The surface this nanobody covers on a Fic/DOC family protein from Gammaproteobacteria is mostly helical. It centres on a helix near the start of the target chain and spreads onto neighbouring loops and helices.

Target sequence: PYDLLYWCALHQALFGDIYHWAGELRTIDISKGTTRFCNINRITPEANRLFNQLAQENYLVGLPYDSLIVKLAENYSDLNVIHPFREGNGRAQRLLFEHIIIN

Starting nanobody: QVQLVETGGGLVQAGGSLRLSCVASGGTISGYAMGWFRQAPGKERDFVAGISSDGGRTYYQDSVKGRFTISRDNAKNTVYLQMNSLKPEDTAVYYCKALRISRSRLRVVGQVWGRGTLVTVSS

Modelled complex:
């Protein structure tokens, strides 16, 4: 049951007191060092694709430890490329991933 | 817990408009982030539009931006999706979702789906 609405809600919960735009998708392209993040027009399609892919894998529930580590790293990296917010992506992404793993 | 019922679906010709409503009962939608999702035949459920829990921020799938508008009326406990310039590709079952996260605990305290309403857009 994880999706883009969930991700935005987490960002707002974390940063609502700090940023008046907390929870909003960015409207400009961004990069960090040599990493270029998703074009603003691709945030939603890529998020839909990634969350649907996670759902197909049953949110990684029941995987053997070695397979789990590889899949966690792959999914975390895929989430990071999307980078849907102006700031606070790292904390919001870590919280999202904690929710996925714990549940 | 909140329960959600979608209405307003139906058959419409390409270029037409529909307004979907998502009426909540069993609780208020105040404090909930609200969204619309859709699932076309043989496809997975995709995010379409969302509106923040604090009532002002909206976000849209790129393919519907400029054509669809999400809004909420907390007094009527209702969320709307105004769909204009409809295309056959918009044919799907549309679902409403409500989501509340506790800011103090950073955990989900409510997550609810509606039963869906079918929108068919003919060419």
């Amino acid at each position: 049951p994880y999706d883009l609405l969930y991700w935005c809600a987490l960002h707002q919960a974390l940063f609502g007191d700090i940023y008046h735009w907390a929870g909003e998708l960015r409207t400009i392209d961004i990069s960090k060092g040599t990493t270029r993040f998703c074009n603003i027009n691709r945030i939603t399609p890529e998020a839909n694709r990634l969350f649907n892919q996670l759902a197909q894998e049953n949110y990684l529930v029941g995987l053997p430890y070695d397979s789990l580590i590889v899949k966690l790293a792959e999914n975390y990296s895929d989430l990071n490329v999307i980078h849907p917010f102006r700031e606070g992506n790292g904390r919001a992404q870590r919280l999202l991933f904690e929710h996925i793993i714990i549940n | 817990q909140v329960q959600l019922v979608e209405t307003g679906g139906g058959l419409v010709q390409a270029g037409g408009s529909l307004r979907l409503s998502c009426v909540a009962s069993g609780g208020t939608i105040s404090g909930y982030a609200m969204g619309w999702f859709r699932q076309a035949p043989g496809k997975e459920r995709d995010f379409v539009a969302g509106i923040s829990s604090d009532g002002g921020r909206t976000y849209y799938q790129d393919s519907v931006k400029g054509r669809f508008t999400i809004s909420r009326d907390n007094a009527k406990n209702t969320v709307y999706l105004q769909m204009n310039s409809l295309k056959p590709e918009d044919t799907a079952v549309y679902y409403c979702k409500a989501l509340r996260i506790s800011r103090s605990r950073l955990r989900v305290v409510g997550q609810v789906w509606g039963r869906g309403t079918l929108v068919t857009v003919s060419s």

All structures and outcomes here come from computer prediction, not measurement. Residues are numbered sequentially along each chain, without an antibody numbering scheme. Each candidate is built on the running best, initially the starting nanobody, and every replacement is in the binder.

## Candidate 1: position 103

Arg103→Phe replaces a CDR3 arginine that forms a salt bridge with target Asp17 and hydrogen-bonds to the backbone of target Ala13. Following this replacement, the nanobody is predicted to bind far more weakly. No reliable pose emerges, but a likely reason is that phenylalanine can supply neither the charge nor the hydrogen bond.

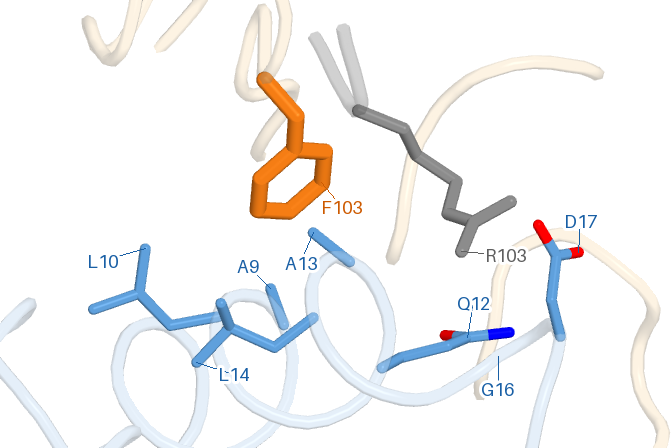
Arg103→Phe overlaid on the earlier pose near target Ala13 and Asp17, with the old side chain gray, the new one orange and target residues blue. Dashes in these pictures mark polar contacts in a single prediction; the text counts only contacts that most of the models share.

## Candidate 2: position 108

Val108→Phe enlarges a CDR3 residue resting against target Tyr6. It yields a binder expected to grip less firmly than the running best. Its placement is uncertain, though the ring may be too bulky for this spot.

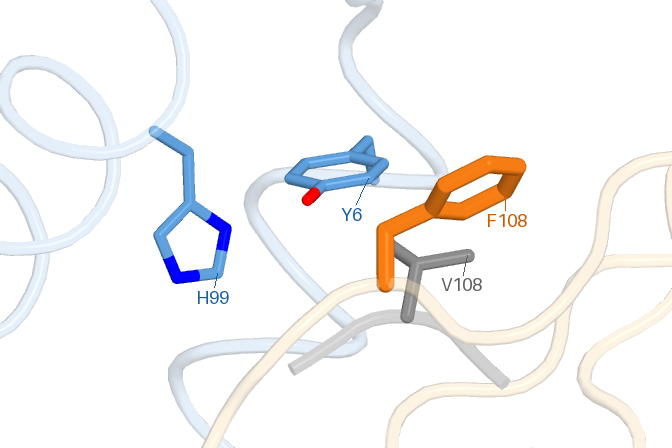
Val108→Phe with target Tyr6 and His99.

## Candidate 3: position 99

Leu99→Tyr alters a CDR3 residue lying on target Leu5, Tyr6 and Ala9. Should it be made, recognition is predicted to deteriorate. There is no dependable pose to inspect, but a large ring with a polar tip plausibly fits poorly so close to the helix.

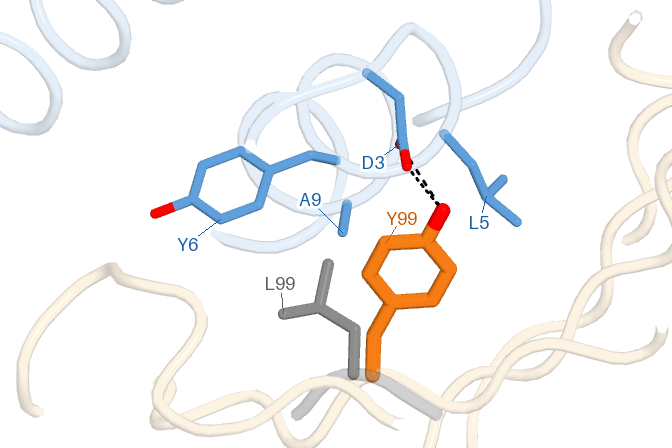
Leu99→Tyr with target Leu5, Tyr6 and Ala9.

## Candidate 4: position 99

Leu99→Val shortens the same leucine over target Leu5, Tyr6 and Ala9. The computed effect on binding is an improvement, making this the running best. Valine keeps target Leu5 and Tyr6, while binder Ile101 gains target Tyr6, and binder Arg103 and Asp62 add hydrogen bonds. A smaller side chain may let the loop settle closer, which would also explain the tyrosine result.

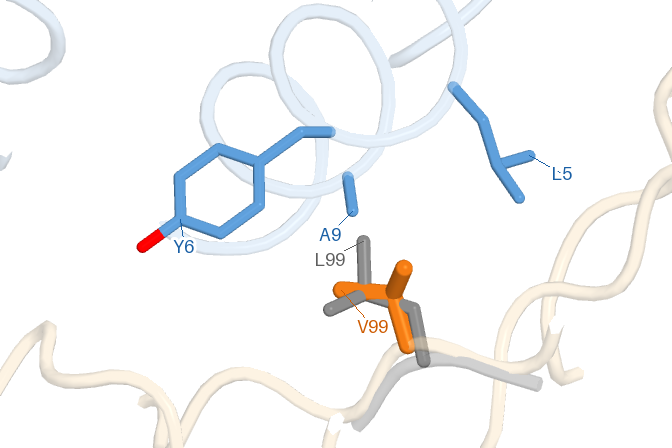
Leu99→Val with target Leu5, Tyr6 and Ala9.

## Candidate 5: positions 54, 57 and 106

Asp54→Tyr, Arg57→His and Leu106→Tyr arrive together. In CDR2, Asp54 grazes target Gln12, while Arg57 pairs with target Glu24 and hydrogen-bonds to the backbone of target His20. In CDR3, Leu106 contacts target Ala13, Leu14, Leu95 and His99.

The variant behaves in the model much like the running best and is not kept. Tyr54 engages target Gln12, His57 retains the hydrogen bond but not the salt bridge, and Tyr106 keeps only target Ala13 and Leu14. Binder Arg103 also loses two hydrogen bonds, so gains and losses may cancel.

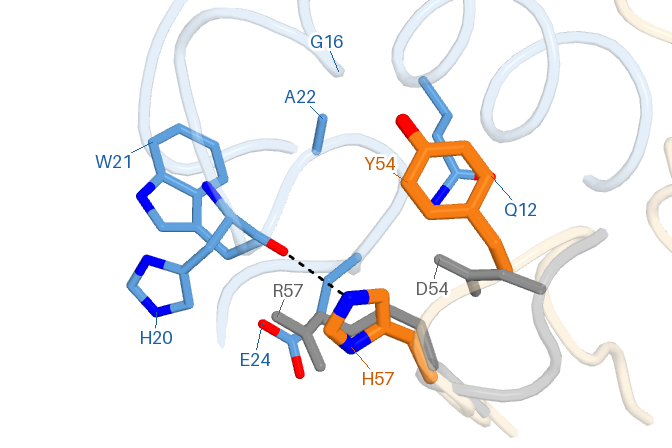
Arg57→His and Asp54→Tyr with target Gln12, His20 and Glu24.

## Candidate 6: position 100

Arg100→Leu changes a CDR3 residue with no consistent target contact. The predicted binding verdict is strongly unfavorable. Leucine makes no consistent contact either, and binder Asp62 loses a hydrogen bond to target Thr44. That hardly explains so large a drop; perhaps the arginine supports the loop's shape.

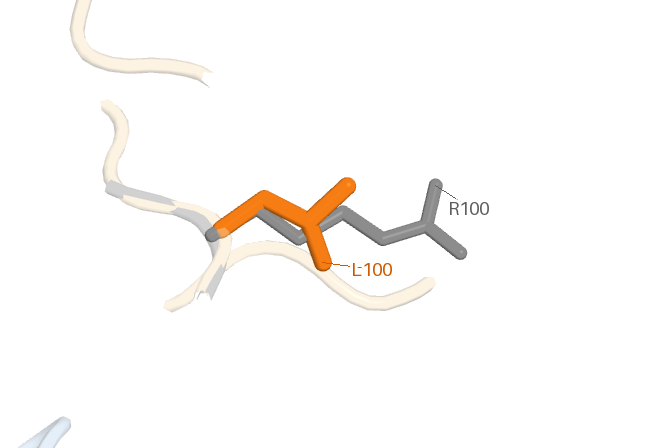
Arg100→Leu, with no target residue close enough to draw.

## Candidate 7: positions 54, 57 and 106

Asp54→Arg, Arg57→Leu and Leu106→Ala revisit the residues beside target Gln12, target Glu24 and the target's Leu14 patch, respectively. Following these replacements, modelled binding is far weaker, with no trustworthy pose. Leu57 cannot form arginine's polar bonds and Ala106 offers little hydrophobic surface, but no single replacement can be blamed.

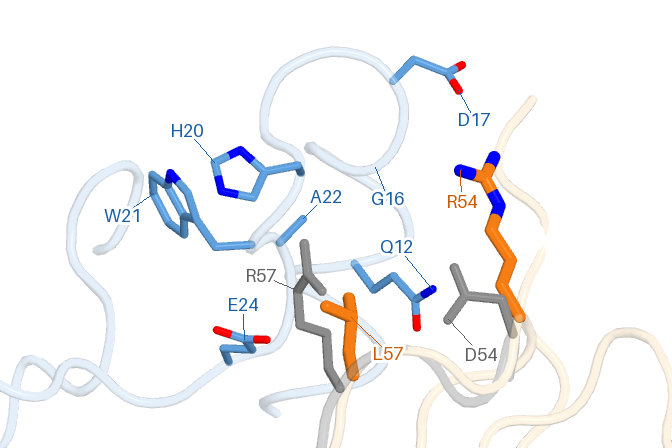
Arg57→Leu and Asp54→Arg with target Gln12, His20 and Glu24.

## Candidate 8: position 97

Lys97→His replaces a CDR3 lysine that pairs with target Asp3, hydrogen-bonds to the backbone of target Pro1 and touches target Leu5. It yields a binder with a much looser predicted grip and no settled pose. Histidine, shorter and mostly uncharged, probably cannot sustain the salt bridge.

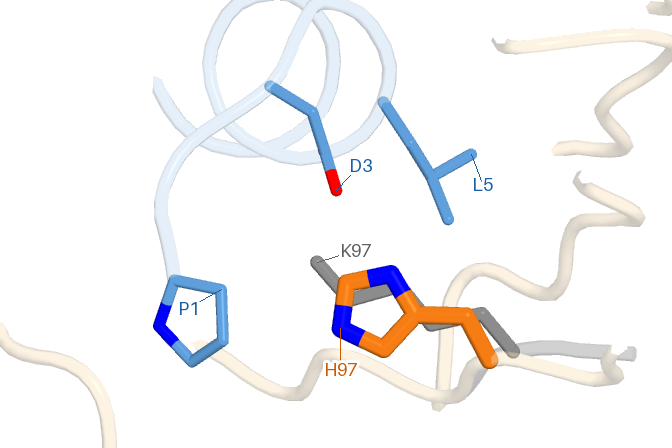
Lys97→His with target Pro1, Asp3 and Leu5.

## Candidate 9: position 101

Ile101→Ser changes the CDR3 residue covering target Tyr6, Ala9, Leu10 and Ala13. Should it be made, recognition is expected to deteriorate sharply. The model cannot place this variant with confidence. A small polar serine would presumably leave that hydrophobic stripe of the helix uncovered.

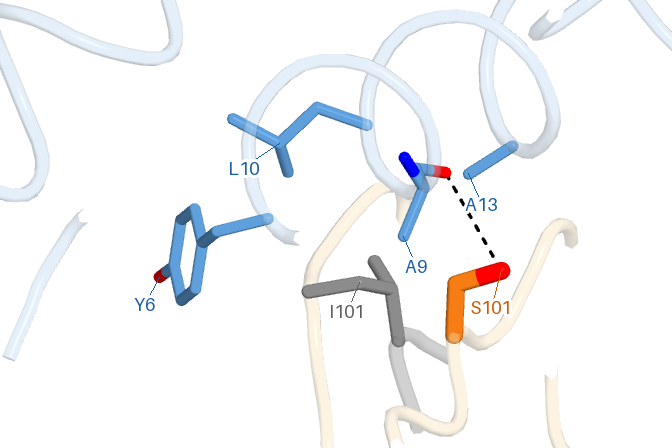
Ile101→Ser with target Tyr6, Ala9, Leu10 and Ala13.

## Candidate 10: position 59

Tyr59→Ile swaps a CDR2 ring that sits against target Cys8 and Leu25. The predicted effect is essentially neutral, and tyrosine stays. Isoleucine touches the same two residues, suggesting that hydrophobic contact matters more here than the ring itself.

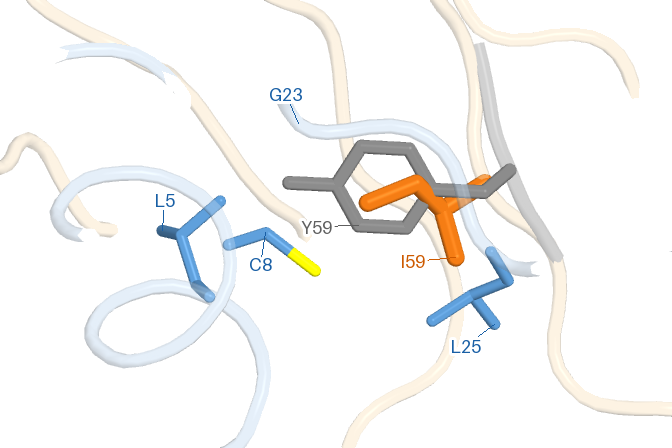
Tyr59→Ile with target Cys8 and Leu25.

## Candidate 11: position 54

Asp54→Ser alters the aspartate that only brushes target Gln12. This variant is modelled as an improved binder and becomes the running best. Ser54 hydrogen-bonds to target Glu24, and several contacts shift elsewhere. The gain may come from putting a small hydrogen-bond donor in place of a negative charge near an acidic residue.

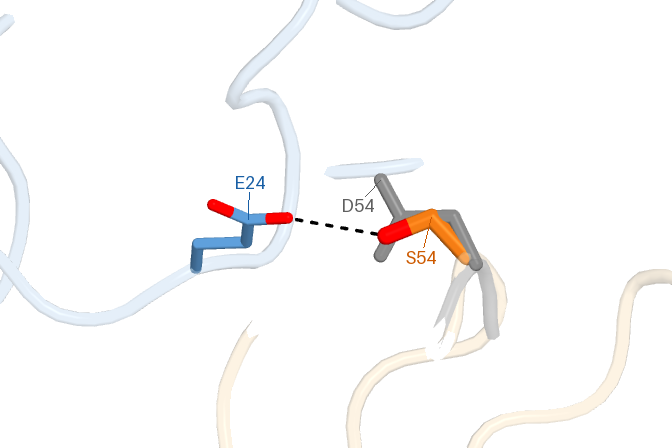
Asp54→Ser beside target Glu24, with the old binder overlaid on the new pose.

## Candidate 12: positions 56, 103 and 107

Gly56→Pro, Arg103→Glu and Arg107→Glu come as a set. Gly56 in CDR2 lightly touches target Glu24, Arg103 pairs with target Asp17, and Arg107 in CDR3 skims target His99 and Ile102.

The computed verdict on binding is unfavorable. Glu103 puts a like charge near target Asp17, Pro56 has no stable contact, and Glu107 just reaches target His99. Binder Ser54 also loses its hydrogen bond. Repulsion probably contributes, although the replacements cannot be separated.

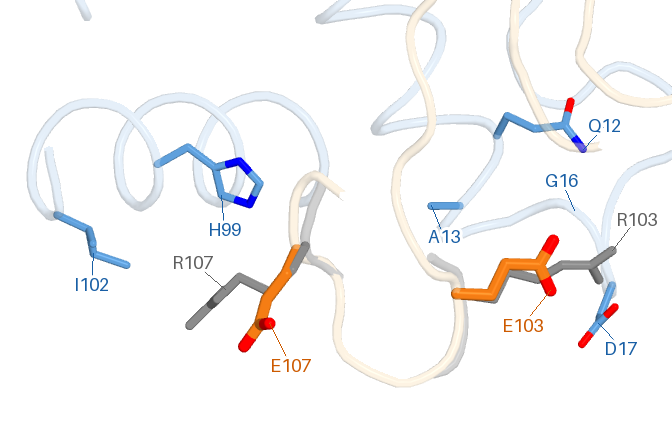
Arg103→Glu and Arg107→Glu with target Asp17, His99 and Ile102.

## Candidate 13: positions 33, 108 and 111

Ala33→Val, Val108→Pro and Gln111→Arg span two loops. Ala33 in CDR1 touches target Leu5, and both CDR3 residues lean on target Tyr6. Following these replacements, the nanobody is predicted to bind more strongly, and all three carry forward.

Val33 reaches target Leu5, Cys8 and Ala9, while Pro108 and Arg111 stay on target Tyr6. Binder Gly31 gains a backbone hydrogen bond to target Gln12, though binder Arg57 loses its salt bridge. Fuller coverage of the helix or a stiffer CDR3 could be responsible, but the credit belongs to the set.

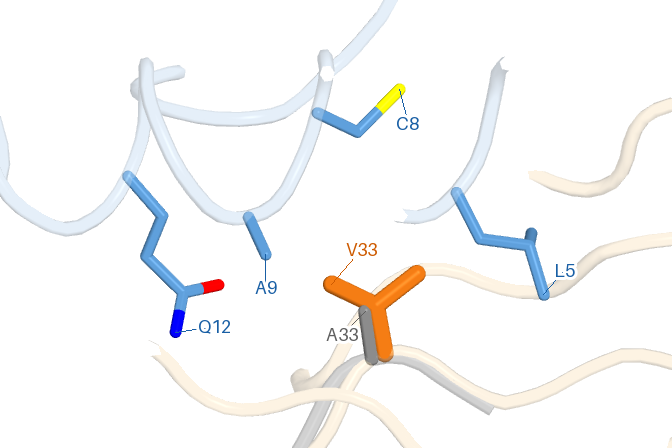
Ala33→Val with target Leu5, Cys8, Ala9 and Gln12.

## Candidate 14: position 53

Ser53→Gly removes a CDR2 side chain at a position that hydrogen-bonds to target Gln12. It yields a binder expected to grip about as firmly, and serine stays. Glycine makes only faint contact with that glutamine, so the bond appears dispensable.

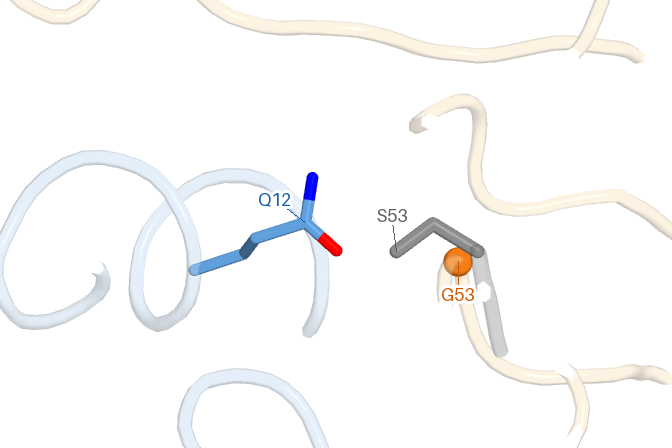
Ser53→Gly with target Gln12.

## Candidate 15: position 35

Gly35→Val adds a side chain at the end of CDR1, where glycine is in marginal contact with target Leu5. Should it be made, predicted recognition falls steeply, and no convincing pose remains. Valine may crowd that leucine or the nanobody's own neighbouring residues.

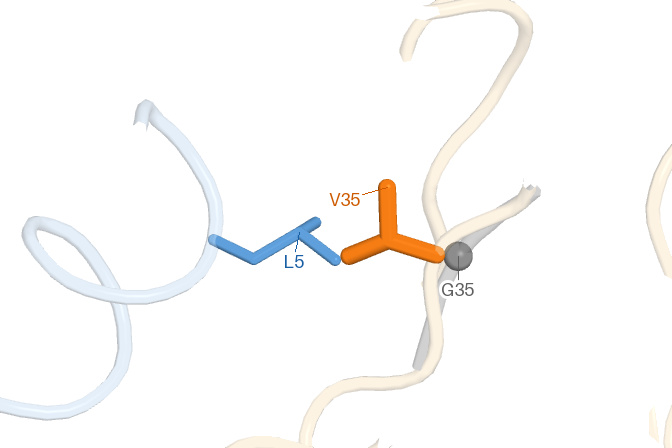
Gly35→Val overlaid on the earlier pose beside target Leu5.

## Candidate 16: position 103

Arg103→Lys replaces the arginine that now pairs with target Asp17 and hydrogen-bonds to the backbones of target Gln12 and Ala13. The modelled effect on binding is about neutral, so arginine remains. Lysine loses the hydrogen bonds but keeps the salt bridge. Alongside the phenylalanine and glutamate variants, this suggests that positive charge is the main requirement.

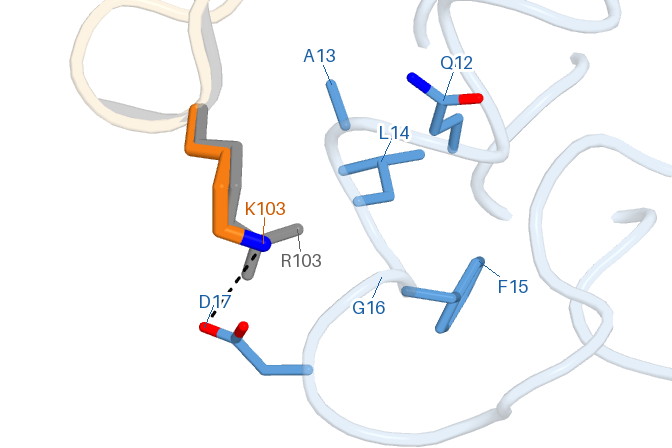
Arg103→Lys with target Gln12, Ala13 and Asp17.

## Candidate 17: position 59

Tyr59→Arg changes the tyrosine that now rests on target Leu25 and hydrogen-bonds to its backbone. The variant behaves as a severely compromised binder in the prediction. Arg59 lies against target Leu4 and Leu25, and framework Asp46 loses its hydrogen bond to target Asn52. Since isoleucine is tolerated earlier, the likely problem is a charge among hydrophobic residues.

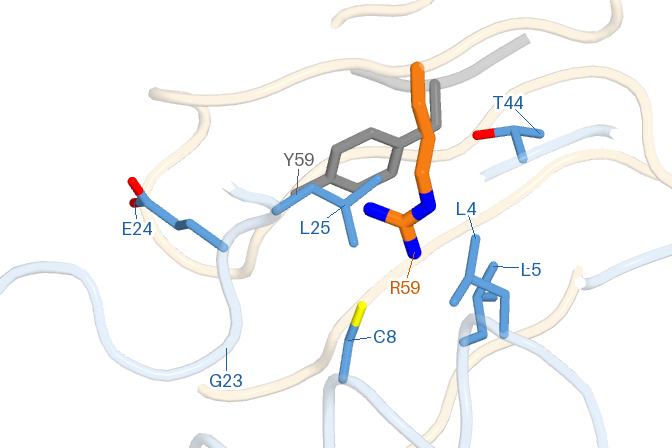
Tyr59→Arg with target Leu4, Cys8 and Leu25.

## Candidate 18: position 31

Gly31→Ser alters a CDR1 residue whose backbone hydrogen-bonds to target Gln12. The predicted binding verdict is neutral, and glycine stays. Serine makes the same backbone bond, so its side chain seems to add little.

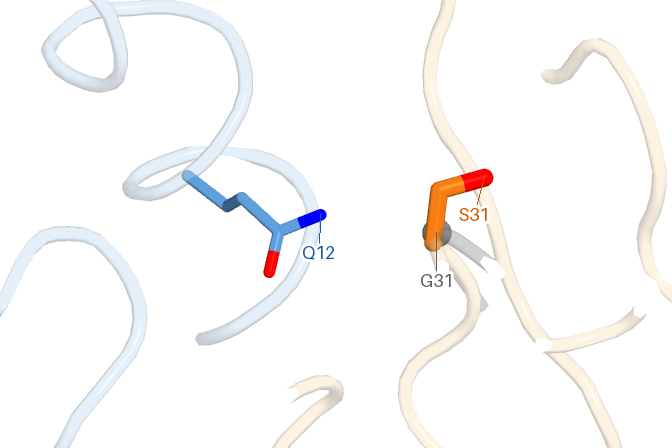
Gly31→Ser with target Gln12.

## What the target asks for

The best design overall is candidate 13, which carries Ala33→Val, Asp54→Ser, Leu99→Val, Val108→Pro and Gln111→Arg. Its modelled interface is confident, and its predicted binding is far better than that of the starting nanobody.

Final nanobody: QVQLVETGGGLVQAGGSLRLSCVASGGTISGYVMGWFRQAPGKERDFVAGISSSGGRTYYQDSVKGRFTISRDNAKNTVYLQMNSLKPEDTAVYYCKAVRISRSRLRPVGRVWGRGTLVTVSS

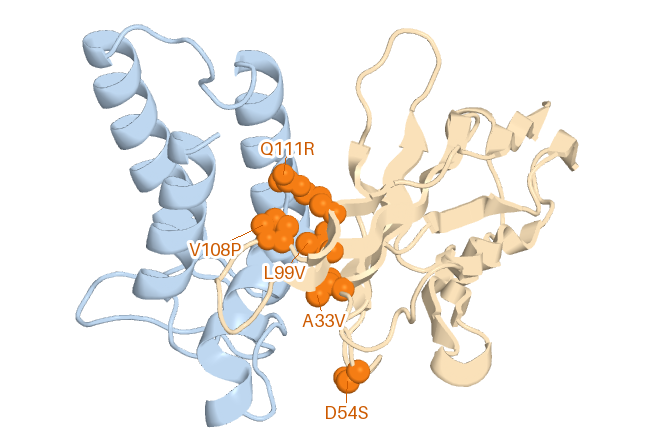
The final complex, with the target pale blue, the binder pale orange and side chains that differ from the start as orange spheres.

The predictions favor close hydrophobic cover for the target's first helix, with a positive charge at either end. Binder Val99 and Ile101 supply that cover over target Tyr6, Ala9, Leu10 and Ala13. Val33, Pro108 and Leu106 extend it, though none of these three is tested alone. Lys97 meets target Asp3, and either arginine or lysine at binder position 103 meets target Asp17.

In CDR2, the predictions favor serine at 54 beside target Glu24 and a hydrophobic residue at 59 against target Leu25, while binder positions 31 and 53 accept either glycine or serine. They argue against adding bulk at binder position 35, placing aromatic rings at 99 or 108, putting serine at 101 or arginine at 59, and removing the positive charges at 97 and 103. They also favor keeping Arg100, even though it has no lasting contact with the target.